# An antibody Fv against a 4Fe-4S Mo/W bis-MGD-type domain-containing protein

Our starting design is an antibody Fv that lays its heavy loops across an exposed loop of the target and rests its light chain against the neighbouring helix. The target is a 4Fe-4S Mo/W bis-MGD-type domain-containing protein from Bacillota, possibly just one domain of it.

Here is the target: MTDSIDLSIPRVIVCIVCPNGCRIHCEGTEDGVRFTGQKCKRGESYAAAELTRPMRSLTTSVRTAFAEAPVVSVRTDGEVEKSMLQEISSALGQIVVTSRVKIGDVIAKNICGTGVNVICTSDRLVHPY

And here is the starting design: VH: QVQLVQSGGGLVQPGGSLRVSCAASGFTFDDYFMDWVRQAPGKGFEWVGRSFSPEVGFTTEYAASVRGRFTISRHTSEDLLYLELNTVKTEDTAVYFCARLIPRDKDHVGIRSPLDIWGQGTMVTVSS VL: DIQMTQSPSSVSASVGDRVIITCRASQGIYFGPAWYQQKPGRAPRLLIYDRSTLQSGVPSRFSGRGSGTEFTLTINSLQPEDFATYYCQQLYGFIITFGGGTKVEIK

Predicted starting complex, target first:
Amino acid sequence: MTDSIDLSIPRVIVCIVCPNGCRIHCEGTEDGVRFTGQKCKRGESYAAAELTRPMRSLTTSVRTAFAEAPVVSVRTDGEVEKSMLQEISSALGQIVVTSRVKIGDVIAKNICGTGVNVICTSDRLVHPY
Amino acid sequence: QVQLVQSGGGLVQPGGSLRVSCAASGFTFDDYFMDWVRQAPGKGFEWVGRSFSPEVGFTTEYAASVRGRFTISRHTSEDLLYLELNTVKTEDTAVYFCARLIPRDKDHVGIRSPLDIWGQGTMVTVSS
Amino acid sequence: DIQMTQSPSSVSASVGDRVIITCRASQGIYFGPAWYQQKPGRAPRLLIYDRSTLQSGVPSRFSGRGSGTEFTLTINSLQPEDFATYYCQQLYGFIITFGGGTKVEIK
């Protein structure tokens, strides 16, 4: 799905799927997008996804109000646009967790309007008596 | 009726001590974070500190301007919040308010709640 | 920490006027701010929290807007009871900071 992409200038995407780091050349053609330089089938799929709307998940930490666990790990429960990662990270830096959350609990719904939640990935706060 | 009723305060000399009290009623005191906020005469507000709920292990936080000199505590069985002002300075002269934070969102999204219920204020004057 | 700068420091207005009060943060705010009204000799009253949510019992002539570093409180059609000082407030981690206040006076 690349019909909204302008390839009037050819692009080069470095594949991160494996250690080879293939340089994949992406050119617009009458039939779509042509990929060259990849050494595996996953390289073409990676380049195609990167051209449309690069999507990422985010794993990070947020602060808590609990002395025994001053931070807990969190992640997005889906992918977000790569361009949103800095904004999401900045918003998460403003959060302080004030309840004893468990793995899978939602820390932030619809983070930065993305439709994606941020969930707890730590059990540090579970039953700390 | 949800309310915070303050007492204490008055005149104190520089270097002295006093305690301001805040009595809560009409809500479950232990479920709420409680703050102290002060207002110098003719000035705006300065946050003084927070008493977290017992759920978070009785932690407190203080503004840098008062850390080490002021102590916030609770008498949980009596629903009382205290502010002890020690080693006071003339710049501590203010009306001191206790205030309650709105209950947290059930989704655990940080401390986003503002101060929804305020006490009537207690004047503390630090003067020779 | 986030610093809040509030403007104007005062405004003279008449009943029925539209009043806009601005609060600027030193960095982006994603949660908040809140807005308070204070009359002389009284405790503050919460008007708006979480940027734009009206507190229960607050008239709809009060509204909050903004994003990033700039936020506004608007009083649409000022009433006699609205002559007061208004403060913005934000929270970052544990720390609360307030704007310097805007006094709304009768013209």
């Amino acid at each position: 799905m690349t019909d909204s992409i302008d390839l009037s200038i050819p692009r080069v995407i470095v594949c991160i799927v494996c250690p080879n780091g293939c340089r994949i050349h992406c050119e617009g053609t009458e039939d779509g997008v042509r990929f060259t330089g990849q050494k595996c089938k996953r390289g073409e799929s990676y380049a195609a996804a990167e051209l449309t709307r690069p999507m990422r998940s985010l794993t990070t930490s947020v602060r808590t109000a609990f002395a025994e666990a001053p931070v807990v790990s969190v992640r997005t429960d889906g992918e977000v646009e790569k361009s949103m990662l800095q904004e999401i990270s900045s918003a998460l830096g403003q959060i302080v967790v004030t309840s004893r959350v468990k793995i899978g609990d939602v820390i932030a719904k619809n983070i930065c309007g993305t439709g994606v939640n941020v969930i707890c990935t730590s059990d540090r706060l579970v039953h700390p008596y | 009726q949800v309310q915070l009723v303050q007492s204490g305060g008055g005149l104190v000399q520089p270097g002295g001590s006093l305690r301001v009290s805040c009595a809560a009623s009409g809500f479950t005191f232990d479920d709420y974070f409680m703050d102290w906020v002060r207002q110098a005469p003719g000035k705006g507000f300065e946050w003084v500190g927070r008493s977290f709920s017992p759920e978070v292990g009785f932690t407190t936080e203080y503004a840098a301007s008062v850390r080490g000199r002021f102590t916030i505590s609770r008498h949980t069985s009596e629903d009382l919040l205290y502010l002890e002002l020690n080693t006071v300075k003339t710049e501590d002269t203010a009306v001191y308010f206790c205030a309650r934070l709105i209950p947290r969102d059930k989704d655990h999204v940080g401390i986003r709640s503002p101060l929804d219920i305020w006490g009537q204020g207690t004047m503390v004057t630090v003067s020779s | 920490d986030i610093q809040m700068t509030q403007s104007p420091s005062s405004v003279s207005a008449s009943v029925g006027d539209r009043v806009i009060i601005t609060c600027r943060a030193s960095q982006g705010i994603y949660f908040g701010p809140a807005w308070y009204q204070q009359k002389p000799g009284r405790a503050p009253r919460l008007l708006i929290y979480d940027r734009s949510t009206l507190q229960s019992g607050v008239p709809s002539r009060f509204s909050g807007r903004g994003s990033g570093t700039e936020f506004t409180l608007t009083i649409n059609s000022l009433q006699p009871e609205d002559f007061a000082t208004y403060y913005c407030q934000q929270l970052y981690g544990f720390i609360i900071t307030f704007g310097g206040g805007t006094k709304v006076e009768i013209k």

Plausible as they may seem, the structures and binding effects we discuss are all computed, not measured. Numbering runs sequentially along each chain.

Heavy F33, R104 and I111 gather around target T98, while heavy F52 and V56 cover target A65. Light Y30 lies along the target helix from E87 to Q94, and light F31 reaches on to target I95. We compare each mutant with the parent sequence, our best design up to that point.

## Heavy K106G, light F31Y and G93K

This form of the binder is predicted to grip the target less tightly. Light F31 had nestled against target A91, Q94 and I95, a partly greasy patch that may not welcome a hydroxyl. But the mutant has no reliable pose, so we cannot single out any change.

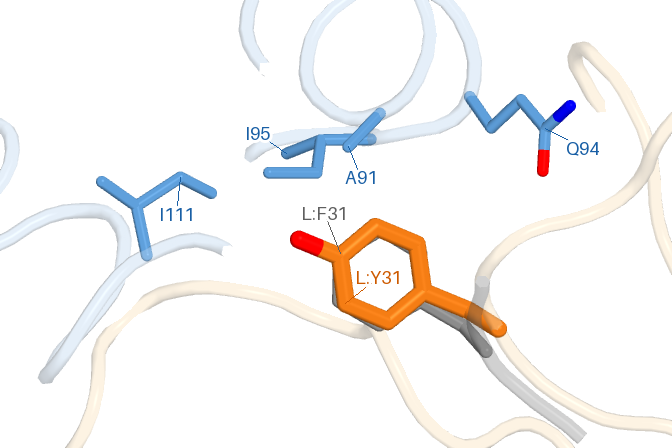
Light F31Y beside target A91, Q94 and I95, with the old side chain gray, the new one orange and target residues blue. Only one of the repeated predictions is pictured each time, with dashes for its possible hydrogen bonds; the discussion ignores those that don't recur across predictions.

## Heavy D107L and V109M, light Y30R

On the computer, this looks like a major downgrade. Light Y30 had spread its ring over the target helix, and heavy V109 had touched target I107. Longer, flexible side chains may fit those surfaces poorly, though again we have no trustworthy pose to inspect.

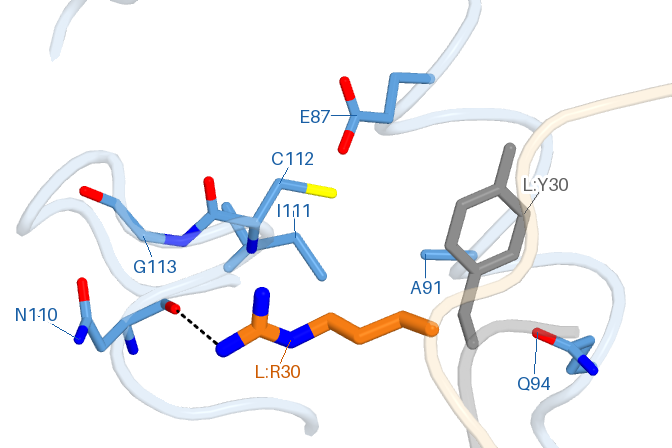
Light Y30R with target E87, A91, Q94 and C112.

## Heavy V56H, H108N and G110V

In this model, these changes appear to leave the binder better at binding the target. Heavy H56 still covers target A65 and F66, and now reaches T98, hydrogen bonding to its backbone. Heavy V110 puts a hydrophobic side chain against target I95, V96 and V97, which glycine hardly reached. Heavy N108 gives up histidine's contacts with target S99 and V101, but heavy V109 gains a backbone hydrogen bond with target T98.

The closer fit along this loop probably outweighs the loss. All three changes enter the parent sequence.

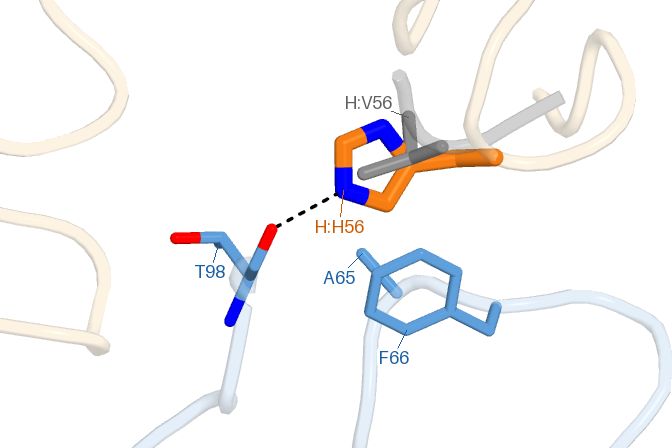
Heavy V56H with target A65, F66 and T98.

## Heavy P103A and V110L, light L91Y

We predict a looser grip for this mutant. Heavy L110 keeps target I95 and V97 but loses V96, and heavy A103 lacks the backbone hydrogen bond that proline made to target T98. Light Y91 finds no steady partner. Perhaps the heavy loop sits less snugly, so we keep the parent sequence.

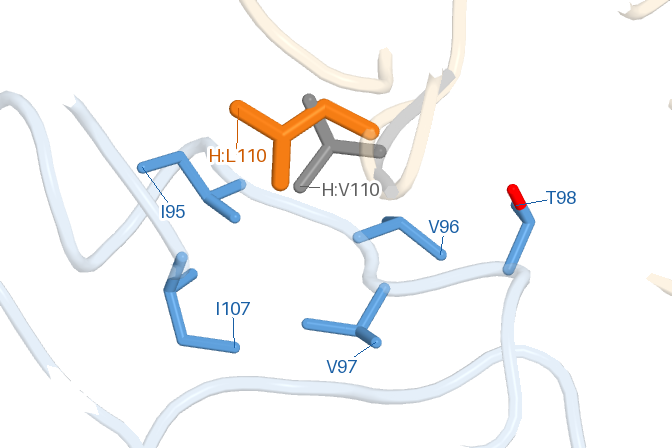
Heavy V110L with target I95, V96 and V97.

## Heavy R104L and V109G, light F31I

Computationally, this looks like a wash. Heavy L104 loses arginine's hydrogen bonds to target T98 and S99. Heavy G109 sheds valine's packing but keeps its backbone bonds to target T98, which need no side chain. Meanwhile, heavy N108 picks up target S99, V101 and V106, and light I31 touches both target Q94 and I95. Gains may offset losses, and nothing is carried forward.

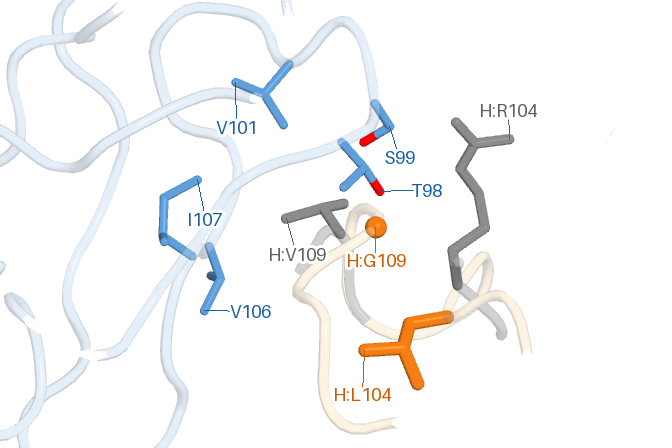
Heavy V109G and R104L with target T98, S99, V101 and I107.

## Heavy F33G, V110D and I111Y, light Y30F

These changes leave the binder worse at binding in the model. The pose shifts, and heavy G33 has no ring to rest on target T98. Heavy D110 abandons the hydrophobic patch to hydrogen bond with target T98, while heavy Y111 loses the backbone pairing with target V96. Light F30 keeps most of its helix contacts, so I suspect the heavy changes matter more.

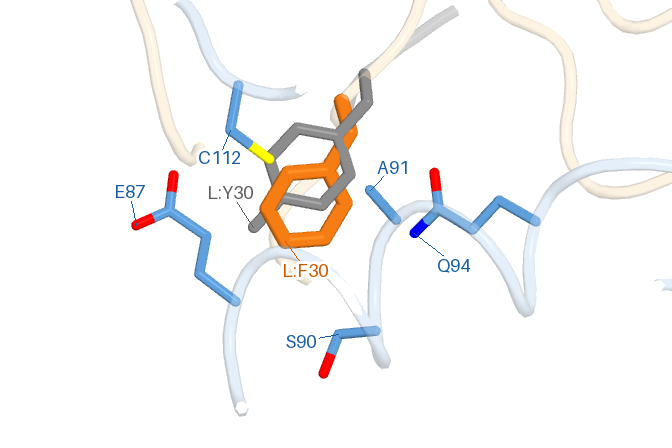
Light Y30F with target E87, S90, A91, Q94 and C112.

## Heavy P114G, light F94S

This version is expected to hold the target more tightly. Light F94 had leaned on target R63 and V96; the small, polar serine hydrogen bonds to R63 instead. Heavy position 114 makes no steady contact either way, though glycine could let the loop relax. We cannot separate the two effects, and both changes join the parent sequence.

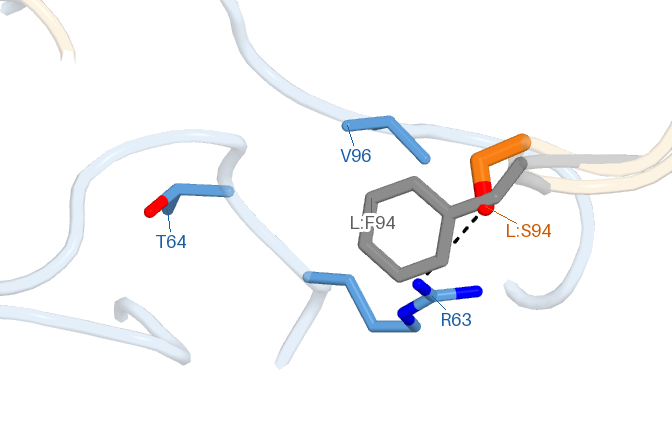
Light F94S with target R63, T64 and V96.

## Heavy V110T, light L91N and G93K

The calculation makes this neither an upgrade nor a downgrade. Threonine has valine's shape but is more polar, and heavy T110 retains only target I95 from the hydrophobic patch. Light K93 touches target G93 and swaps a backbone bond with target Q94 for one to R63, while light N91 has no steady contact. The parent sequence stands.

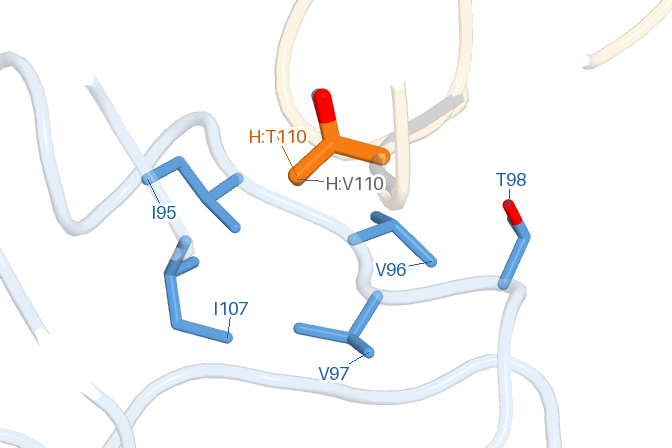
Heavy V110T with target I95, V96 and V97.

## Heavy V109I, light I29F

Here the modelled binder comes out worse at binding. Despite its extra carbon, heavy I109 loses target I107 and the backbone bond with target S99. Light position 29 only grazes target Q94 before and after, but nearby light F31 loses target I95. Added bulk may unsettle either loop, and we keep neither change.

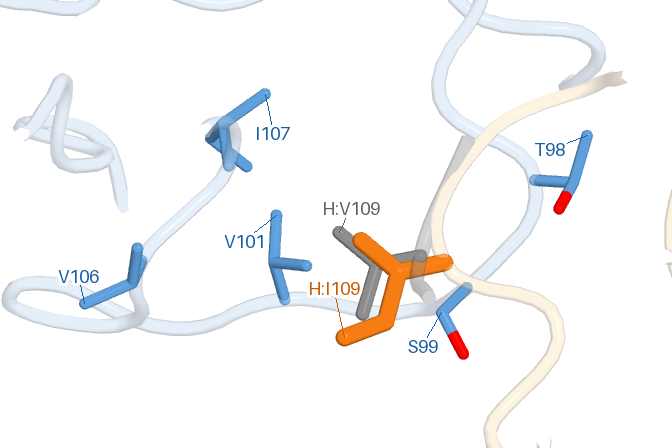
Heavy V109I with target T98, S99, V101 and I107.

## Heavy F52Y and P54K, light L91N and G93K

With these changes, the predicted grip is tighter. Light K93 lies against target G93 and Q94, this time preserving the backbone bond with Q94. Heavy Y52 covers target A65 as phenylalanine did, while heavy K54 and light N91 make no steady contact.

We saw this light pair give no net gain alongside heavy V110T, so keeping valine may matter, or the new heavy changes may help. Some contacts also disappear, and the picture does not fully explain the gain. All four changes go into the parent sequence.

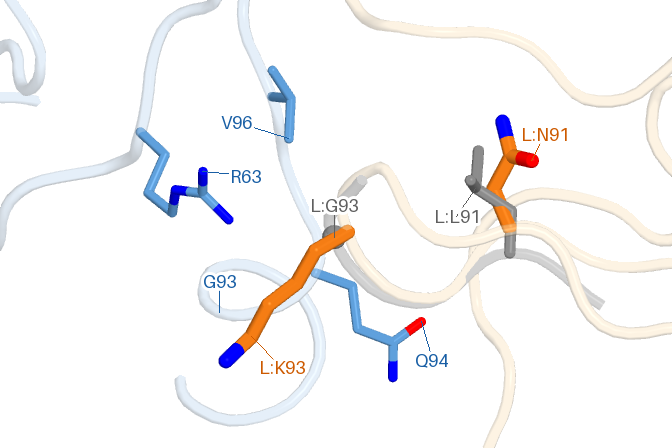
Light G93K and L91N with target R63, G93, Q94 and V96.

## Heavy V109I and R112P

In silico, this pair looks about even with the parent sequence. The pose shifts: heavy I109 moves onto target I95, V96 and V97, heavy P112 meets target V96, and heavy N108 takes over the backbone pairing with target T98. A salt bridge between heavy E55 and target R100 goes, and one between heavy E61 and target R63 appears. It seems a fair trade, and we stay put.

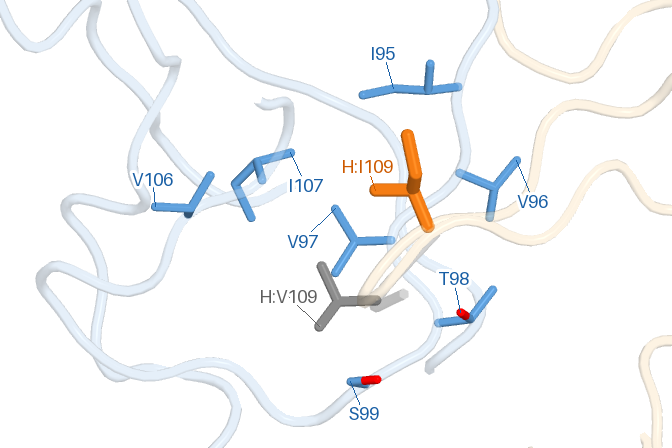
Heavy V109I with target I95, V96, V97 and I107.

## Heavy Y52R, light G28F and F31S

The model has this mutant binding far worse, with no dependable pose. We remove the rings that covered target A65 and I95, and add bulk where light G28 offered its backbone to target Q94. Any of these could be costly.

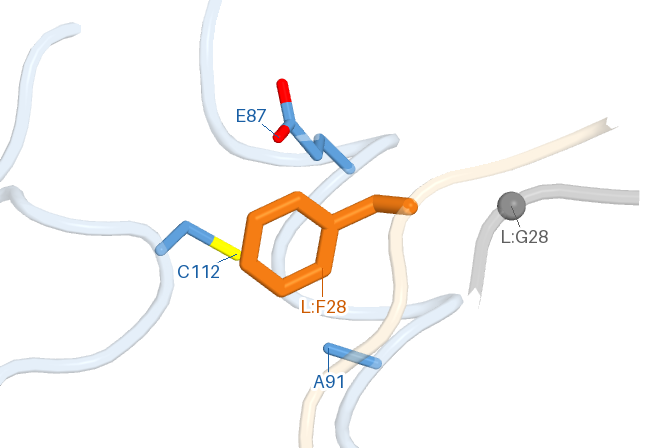
Light G28F with target E87, A91 and C112.

## Heavy F33L and V109G, light F31T

This binder is predicted to hold on much less tightly. Heavy L33 loses target T98, light T31 scarcely reaches target Q94, and heavy G109 keeps only a backbone link to target T98. Glycine there was tolerated in an earlier combination, so the lost aromatic packing is a plausible culprit, alone or together with it.

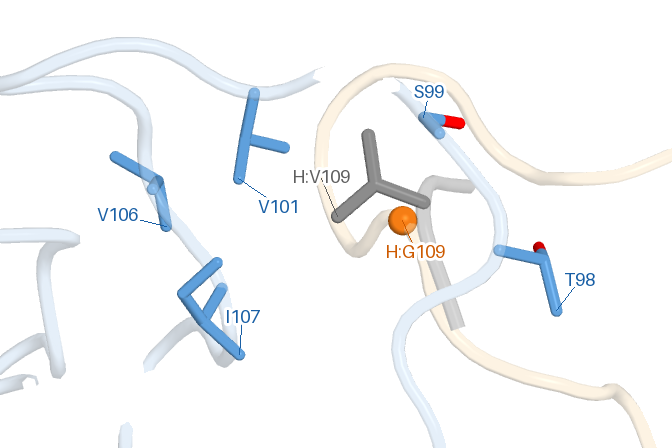
Heavy V109G with target T98, S99, V101 and I107.

## Heavy Y52H and R104Q, light Y30F

By our calculation, this is a steep downgrade. Heavy H52 only brushes target A65, and heavy Q104 loses the hydrogen bond to the target T98 backbone. Light F30 keeps all of tyrosine's contacts, which points toward the heavy changes. Still, we lost heavy R104 once before at no net cost, so it may not be the whole story.

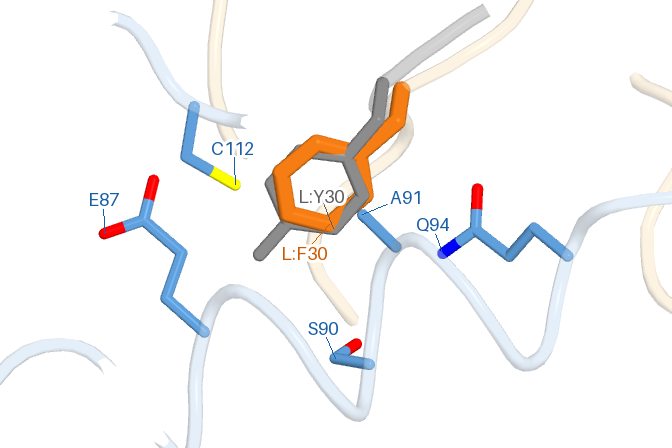
Light Y30F against target E87, S90, A91, Q94 and C112.

## What this target wants

Our best design carries heavy F52Y, P54K, V56H, H108N, G110V and P114G, with light L91N, G93K and F94S. It is predicted to bind far better than the starting design, with moderate confidence in the interface.

Here is its sequence: VH: QVQLVQSGGGLVQPGGSLRVSCAASGFTFDDYFMDWVRQAPGKGFEWVGRSYSKEHGFTTEYAASVRGRFTISRHTSEDLLYLELNTVKTEDTAVYFCARLIPRDKDNVVIRSGLDIWGQGTMVTVSS VL: DIQMTQSPSSVSASVGDRVIITCRASQGIYFGPAWYQQKPGRAPRLLIYDRSTLQSGVPSRFSGRGSGTEFTLTINSLQPEDFATYYCQQNYKSIITFGGGTKVEIK

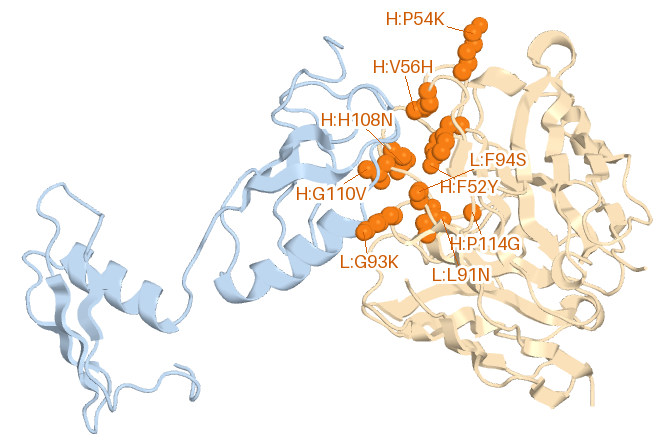
The final complex, with the target pale blue, the binder pale orange and side chains that differ from the start as orange spheres.

The predictions favor a binder that follows the target loop from I95 to V101. Heavy V109 and I111 pair with its backbone, heavy V110 supplies a compact hydrophobic side chain, and heavy F33, H56 and R104 surround target T98 with packing and hydrogen bonds. Beside them, the models favor phenylalanine or tyrosine at heavy 52 over target A65, with acidic heavy E55 facing target R100.

On the light chain, they favor tyrosine at 30 along the helix, a hydrophobic side chain at 31 near target I95, and backbone bonds from G28, Y30 and K93 to target Q94. Lysine at light 93 and serine at light 94 both arrived in improved designs.

The predictions discourage losing the ring at heavy 33, putting polar side chains at light 31, and adding bulk or charge at heavy 110. Since every change came with others, treat these as leads to test one at a time.